# Designing a nanobody against a WGR domain-containing protein

The target is a WGR domain-containing protein from Bacteroidota.

Target sequence: MDRYRINFVCNKLPDQKTGLSGFKVGENYEGRAFNGLFEINAKWGSGNESKLISKSLFDEYFELVQENQYVKNSA

Starting nanobody, numbered sequentially along the chain: QVQLQESGGGLVQAGGSLRLSCTYSGQTSNLFRMGWFRQAPGKERETVATIDIGSGSAQYADAVKGRFTISRDNAKDTVYLEMNSLKPEDTAVYYCASFSLFNPDVIIINWGQGTQVTVSS

The two are predicted to dock like this:
């Protein structure tokens, strides 16, 4: 399965133990999804490193934003 | 952090061959997999081939099976991508990537600078 471009929002600051730094609550980010995993970075191009994380960890801090569906529509 | 150095890119005619190299160094104790990825202009970066550093087990994208071979030389901390029967659609920037385990839920990916491969018709 090939990579898919995703857009997501940070709902909750990640715990320090995750190594996921630089995210801000309420901000949108770009990443990629494939095989049930998520490749994310708070700022692409600020280094040659990204993180590949599980769906369960992604869902704990982030939420997908779909172009044809507003995730925050019913809030 | 893992440091990566790619080499071997260039211009080649269709049907030709190239061999890419990627040497890794630095914080490699949790490194378990290496890979080659590529990105053509206007397209998303896609997987080409990956290899488990311990076992040597390799995986390939369908588009390159039978034409490309990924291999490793653990004595030289180097992985290779041998590309045969090259086609114009193989034209892309090729990136080496390392995969290191941070914890059970987080994998760190380090990306090389990329090396251009251009296949002329």

All structures and outcomes here are computed predictions, and none has been tested experimentally.

## Trial 1

Q: In the binder's CDR3 loop, Phe102 rests on target Thr18 and Gly19, and Asp105 hydrogen-bonds to target Ser54. What follows from changing both to Tyr?

A: The pair is predicted to weaken binding, so the starting design remains the parent, the best so far. Tyr102 keeps the same contacts, but Tyr105 loses the Ser54 bonds and only grazes the target. A bulky ring may suit that spot poorly.

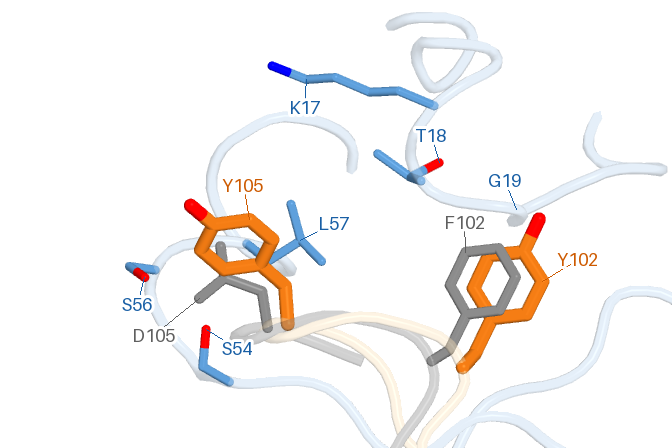
Phe102 to Tyr and Asp105 to Tyr near target Thr18, Gly19 and Ser54, with old side chains gray, new ones orange and target residues blue. Throughout, dashed lines are the polar contacts of just the one model drawn; only those that persist from model to model count as bonds in the text.

## Trial 2

Q: How about Asp105 to Glu with Ile108 to Gln, also in CDR3? Asp105 bonds to target Ser54, while Ile108 lies against Glu49 and Lys51 on a target strand.

A: This is predicted to be advantageous and becomes the parent. Gln108 hydrogen-bonds to both charged residues, whereas Glu105 gives up the Ser54 bonds. An amide probably suits these polar neighbors better than a hydrocarbon, though neither change is tested alone.

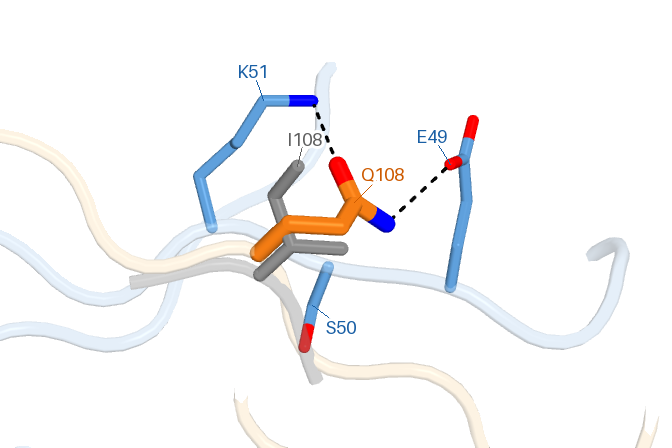
Ile108 to Gln beside target Glu49, Ser50 and Lys51.

## Trial 3

Q: Binder Phe102 covers target Thr18, Gly19 and Lys51. Ile109, in CDR3, touches target Glu39 and Leu52 and pairs backbones with Ser50. What do Phe102 to Tyr and Ile109 to Lys do?

A: They are predicted to be very damaging and are dropped. The binder has no reliable placement, so there are no contacts to explain the result.

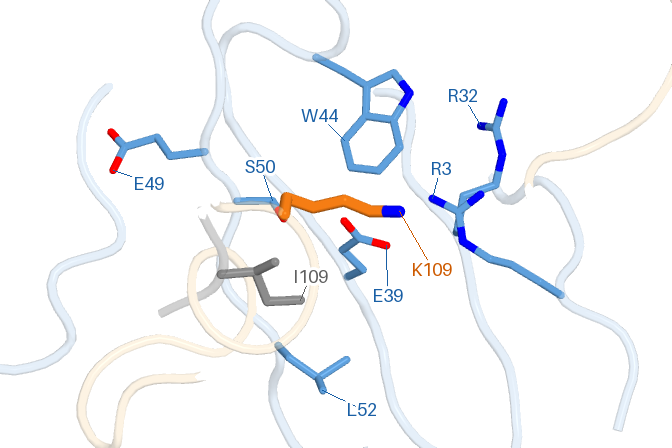
Ile109 to Lys, overlaid on the parent's pose, near target Arg3, Glu39 and Leu52.

## Trial 4

Q: What about Val106 to Thr and Ile107 to Trp in CDR3? The valine nestles against target Thr18, Lys51 and Ile53, and the isoleucine meets target Leu52 through both backbone and side chain.

A: Predicted binding diminishes sharply, leaving the pose uncertain and the parent in place. Thr brings a hydroxyl to a partly hydrophobic patch, and Trp may crowd the paired backbones.

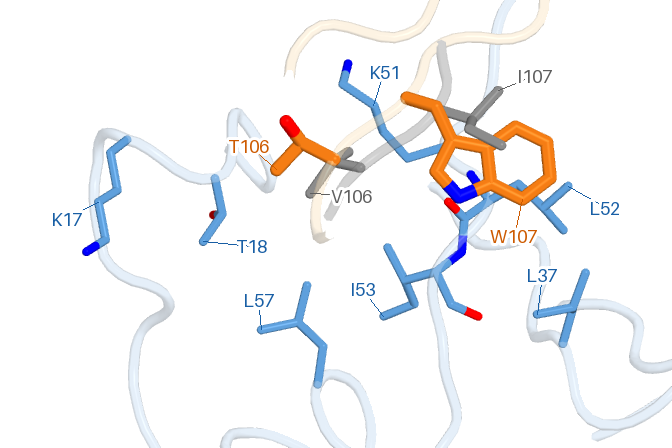
Val106 to Thr and Ile107 to Trp, overlaid on the parent's pose, near target Lys51, Leu52 and Ile53.

## Trial 5

Q: In CDR3, Glu105 brushes target Leu52, Ile53 and Leu57, and Asn110 brushes target Asn48 and Glu49. How do Glu105 to Leu and Asn110 to His fare?

A: The variant is inferior by the score and is set aside. His110 sits more closely on Asn48 and Glu49, but Leu105 makes no firmer contact. Leucine may be left exposed, although the contacts offer no clear cause.

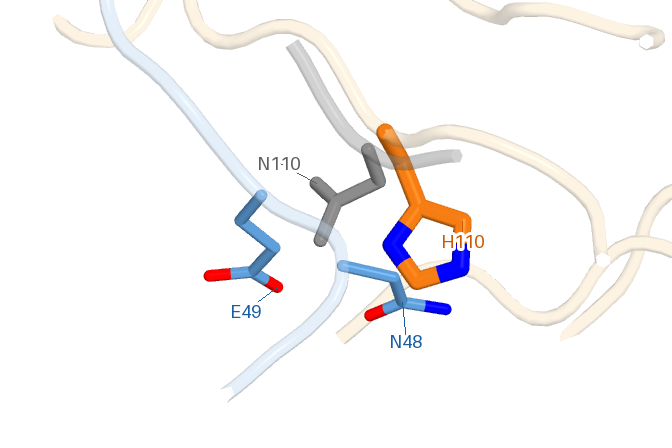
Asn110 to His beside target Asn48 and Glu49.

## Trial 6

Q: Binder Val106 leans on target Thr18, Lys51 and Ile53, and Gln108 bonds to target Glu49 and Lys51. What comes of Val106 to Pro with Gln108 to Asp?

A: Binding is predicted to weaken greatly, with no dependable pose, and both are discarded. Proline could distort the backbone running along the target strand, and Asp could repel Glu49.

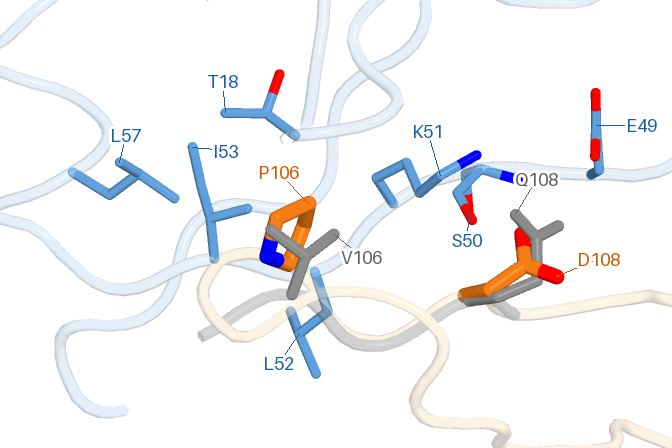
Val106 to Pro and Gln108 to Asp, overlaid on the parent's pose, along target Glu49 to Ile53.

## Trial 7

Q: Suppose binder Phe102, on target Thr18, Gly19 and Lys51, and Ile107, on target Leu52, both become Leu?

A: The prediction is severely damaging, so the parent stands. No trustworthy pose emerges. Hydrophobicity alone seems insufficient: the flat ring at 102 or the strand-favoring branched side chain at 107 may matter.

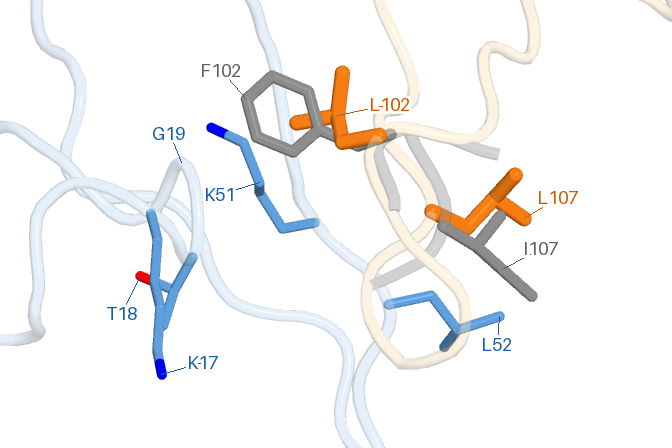
Phe102 to Leu and Ile107 to Leu near target Thr18, Gly19 and Leu52.

## Trial 8

Q: What do Phe102 to Gln and Glu105 to Gly bring? The ring lies over target Thr18, Gly19 and Lys51, while the glutamate skims target Leu52, Ile53 and Leu57.

A: They are predicted to diminish binding heavily and are not kept. Gln102 hydrogen-bonds to Lys51 and the Thr18 backbone, and Gly105 makes only faint contact. The new bonds may not replace the ring's packing, or glycine may loosen the loop.

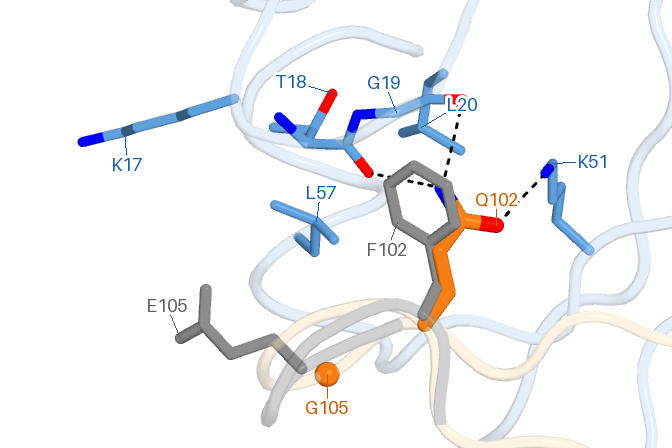
Phe102 to Gln and Glu105 to Gly near target Thr18, Lys51 and Leu57.

## Trial 9

Q: In CDR3, Asn103 bonds to the backbone of target Lys17, and Ile109 touches target Glu39, Ser50 and Leu52. What is the effect of Asn103 to Tyr with Ile109 to Lys?

A: Together they are predicted to boost binding, giving a new parent. Tyr103 settles on Lys17 and Thr18 in a target helix. Lys109 keeps the Ser50 and Leu52 contacts and forms a salt bridge with Glu39, despite the like charge of target Arg3 nearby. The same lysine fared badly in trial 3, so its value appears to depend on the surrounding loop.

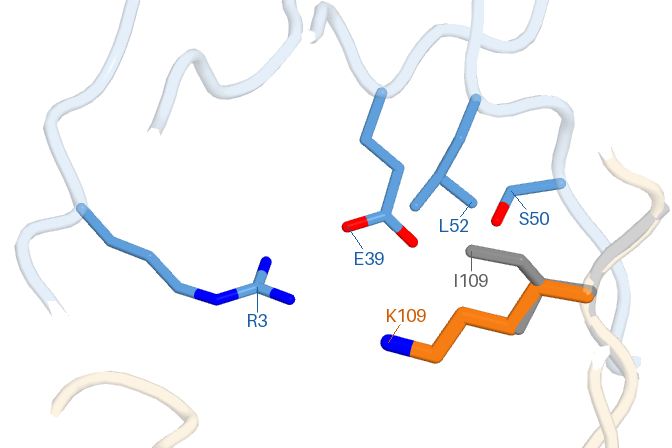
Ile109 to Lys among target Arg3, Glu39, Ser50 and Leu52.

## Trial 10

Q: Binder Tyr103 lies on target Lys17 and Thr18, and Glu105 now hydrogen-bonds to target Ser54 and Ser56. How do Tyr103 to Met and Glu105 to Tyr compare?

A: The result is far inferior by the score, with no settled pose, and is rejected. Losing the ring at 103 or the carboxylate facing the serines could be responsible.

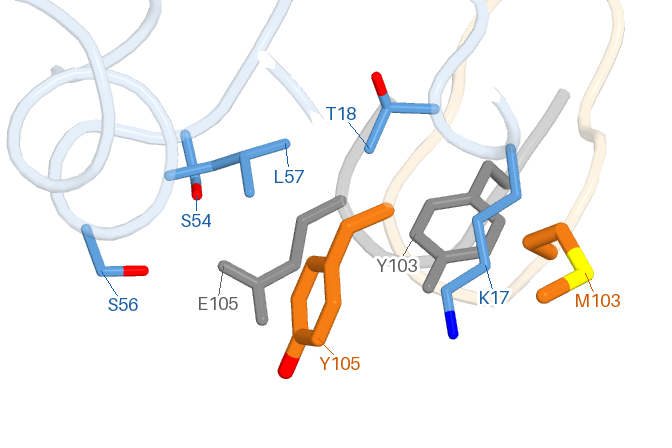
Tyr103 to Met and Glu105 to Tyr, overlaid on the parent's pose, near target Lys17, Thr18, Ser54 and Ser56.

## Trial 11

Q: What happens with Tyr103 to Phe, against target Lys17 and Thr18, and Gln108 to Ser, where the amide bonds to target Glu49 and Lys51?

A: A steep loss of binding is predicted, and the parent is retained. The pose is unresolved. Serine may be too short to reach both partners, though the missing tyrosine hydroxyl could also contribute.

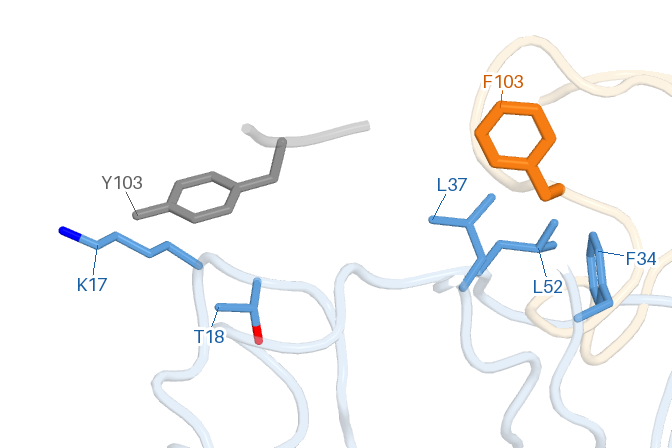
Tyr103 to Phe, overlaid on the parent's pose, with target Lys17, Thr18 and Leu52.

## Trial 12

Q: In CDR3, Phe99 just reaches target Leu52, and Pro104 just reaches target Leu57. What results from Phe99 to Ala and Pro104 to Thr?

A: These are predicted to be highly damaging and go no further. The binder finds no convincing placement. Such light contacts hardly explain this, so one or both residues may support the loop's shape.

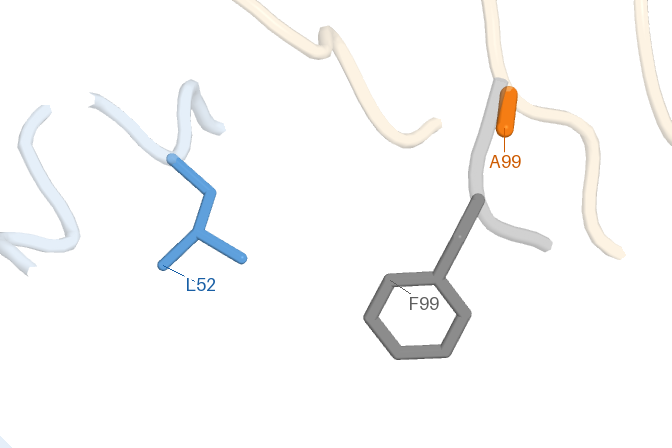
Phe99 to Ala beside target Leu52.

## Trial 13

Q: Binder Phe102 sits on target Thr18, Gly19 and Lys51, and Asn110 lightly meets target Asn48 and Glu49. What if both become Tyr?

A: This is predicted to strengthen binding and is carried forward as the parent. Tyr102 preserves the ring's contacts, and Tyr110 lies against Glu49. Binder Gln108, Trp111 and Thr47 gain hydrogen bonds to target Ser50, Asn48 and Arg3, respectively. Fuller contact along the strand is a plausible reason, but neither tyrosine can be credited alone.

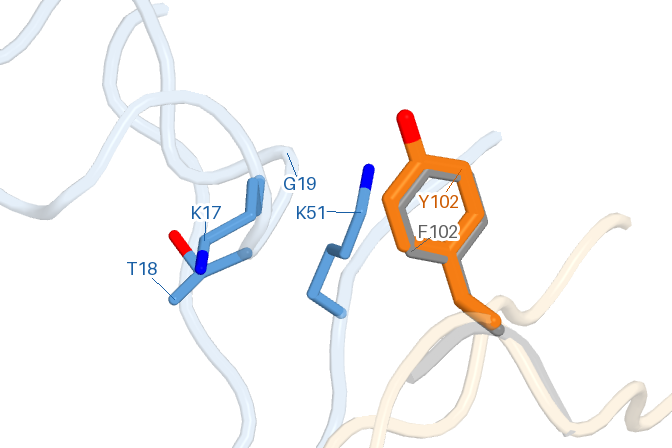
Phe102 to Tyr over target Thr18, Gly19 and Lys51.

## Trial 14

Q: How does the binder respond to Tyr103 to Leu and Tyr110 to Gly, which replace rings on target Lys17 and Thr18 and on target Glu49?

A: Predicted binding weakens drastically, no pose is credible, and the parent stays. Lost packing is a likely cause, and glycine may also make the strand too flexible.

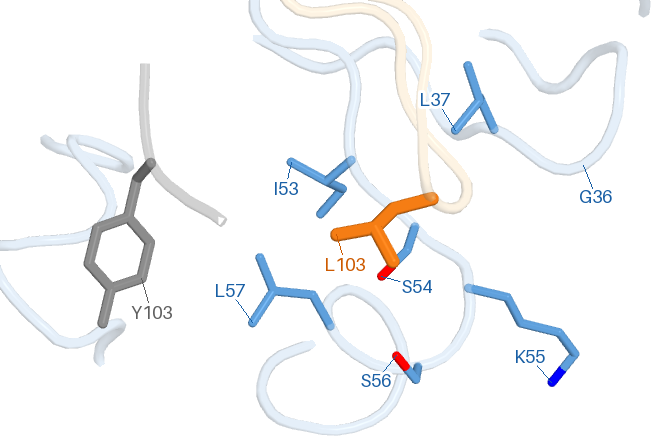
Tyr103 to Leu, overlaid on the parent's pose, with target Leu37, Ser54 and Leu57.

## Trial 15

Q: Binder Tyr102 contacts target Thr18, Gly19 and Lys51, and Val106 contacts target Lys51 and Ile53. What do Tyr102 to Trp and Val106 to Leu do?

A: By the score they are greatly inferior, and neither is adopted. The pose is indeterminate. Both residues border Lys51, where there may be no room for larger side chains.

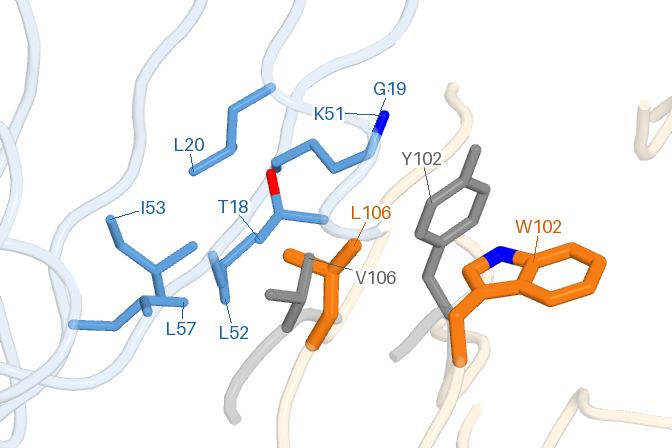
Tyr102 to Trp and Val106 to Leu, overlaid on the parent's pose, near target Thr18, Lys51 and Ile53.

## Trial 16

Q: What about Tyr102 to Ala and Lys109 to Thr? The tyrosine covers target Thr18, Gly19 and Lys51, and the lysine bridges to target Glu39 while touching Ser50 and Leu52.

A: The pair is predicted to diminish binding greatly and is dropped. Ala102 makes no lasting contact. Thr109 adds hydrogen bonds to Ser50 but loses the salt bridge. Those bonds apparently cannot offset the combined losses.

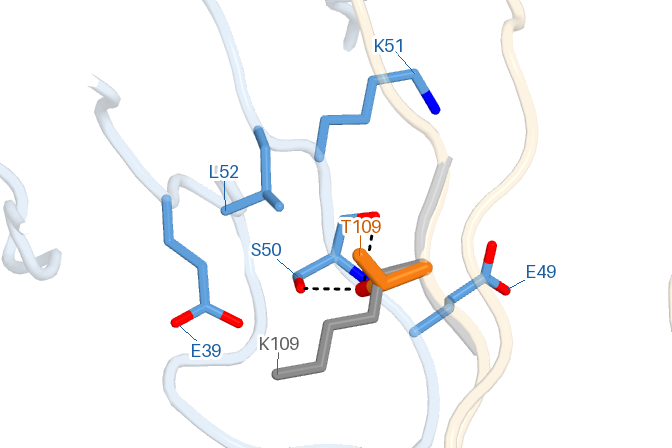
Lys109 to Thr near target Glu39, Ser50 and Leu52.

## Trial 17

Q: Binder Tyr103 rests on target Lys17 and Thr18, and Gln108 bonds to target Glu49, Ser50 and Lys51. What if both become Ser?

A: The changes are predicted to be very damaging, so the parent holds. Ser103 only grazes Lys17, Ser108 keeps just the Lys51 bond, and binder Glu105 loses side-chain contact with target Ser54. Serine probably lacks the reach these sites need.

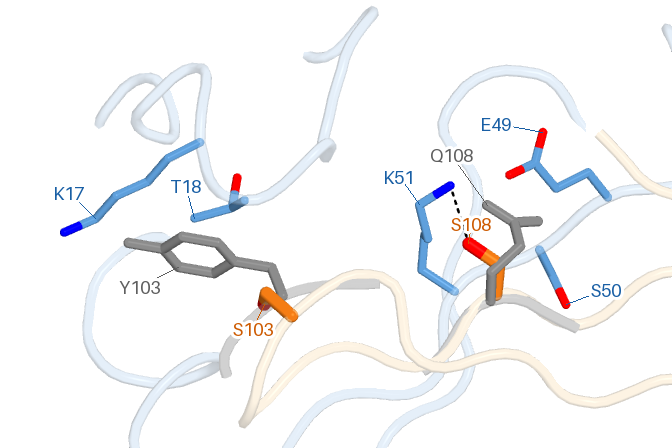
Tyr103 to Ser and Gln108 to Ser near target Lys17, Thr18, Glu49 and Lys51.

## Trial 18

Q: Binder Glu105 bonds to target Ser54 and Ser56, and Ile107 pairs backbones with target Leu52. How do Glu105 to Asp and Ile107 to Val fare?

A: They are predicted to weaken binding and are not retained. Val107 keeps the backbone bond, while Asp105 holds Ser54 but misses Ser56. Glutamate's extra length may be what lets it span both serines.

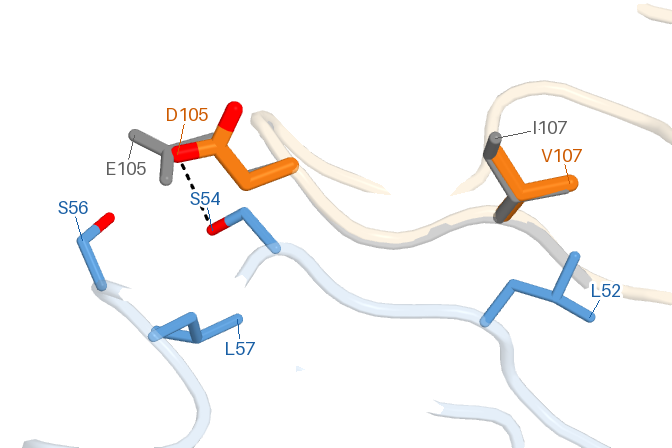
Glu105 to Asp and Ile107 to Val near target Leu52, Ser54 and Ser56.

## Trial 19

Q: What follows from Tyr102 to Phe, over target Thr18, Gly19 and Lys51, with Lys109 to Ile, beside target Glu39, Ser50 and Leu52?

A: This variant is inferior by the score, leaving the parent unchanged. Phe102 makes the same contacts, and Ile109 touches Glu39 without a salt bridge. Binder Phe99 and Trp111 also lose some packing. The missing charge pair is a plausible, though not isolated, cause.

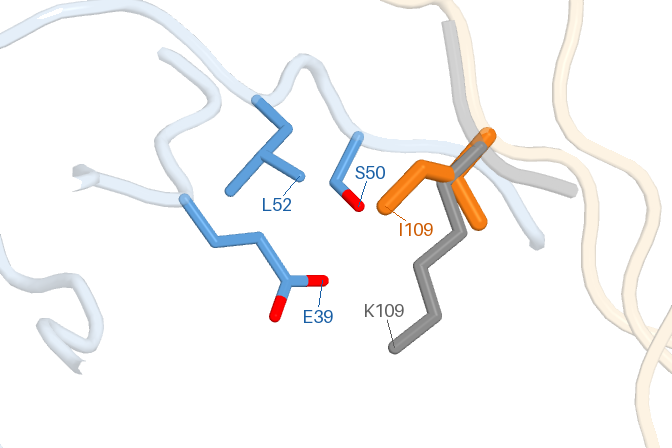
Lys109 to Ile near target Glu39, Ser50 and Leu52.

## The best design

The design from trial 13 is best overall, with a confidently modelled interface and far better predicted binding than the start. It carries Phe102 to Tyr, Asn103 to Tyr, Asp105 to Glu, Ile108 to Gln, Ile109 to Lys and Asn110 to Tyr.

Final sequence: QVQLQESGGGLVQAGGSLRLSCTYSGQTSNLFRMGWFRQAPGKERETVATIDIGSGSAQYADAVKGRFTISRDNAKDTVYLEMNSLKPEDTAVYYCASFSLYYPEVIQKYWGQGTQVTVSS

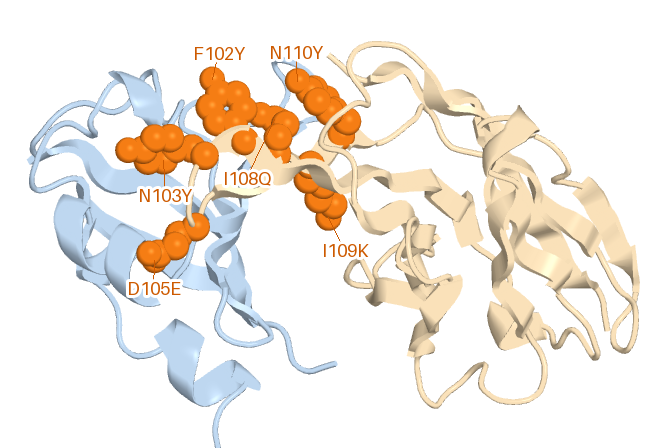
The whole final complex, with the target pale blue, the binder pale orange and side chains that differ from the start as orange spheres.

## What this target wants from a binder

The predictions favor a CDR3 that runs along target Asn48 to Ser54, anchored by backbone hydrogen bonds from binder positions 105, 107, 109 and 111. The unchanged framework adds salt bridges from Glu44 to target Arg5 and from Arg45 to target Glu39.

They favor tyrosine rings at 102 and 103 over target Lys17 to Gly19, and another at 110 against Glu49. Long polar side chains suit the polar sites: Glu105 for target Ser54 and Ser56, Gln108 for Glu49 and Lys51, and, in this loop, Lys109 for Glu39. Val106, Ile107, Phe99 and Pro104 appear best left alone.

The predictions disfavor nonaromatic residues or Trp at 102, replacing Tyr103, short side chains at 108, and Tyr, Leu or Gly at 105. Every trial pairs two changes, so these preferences are inferences that may depend on context.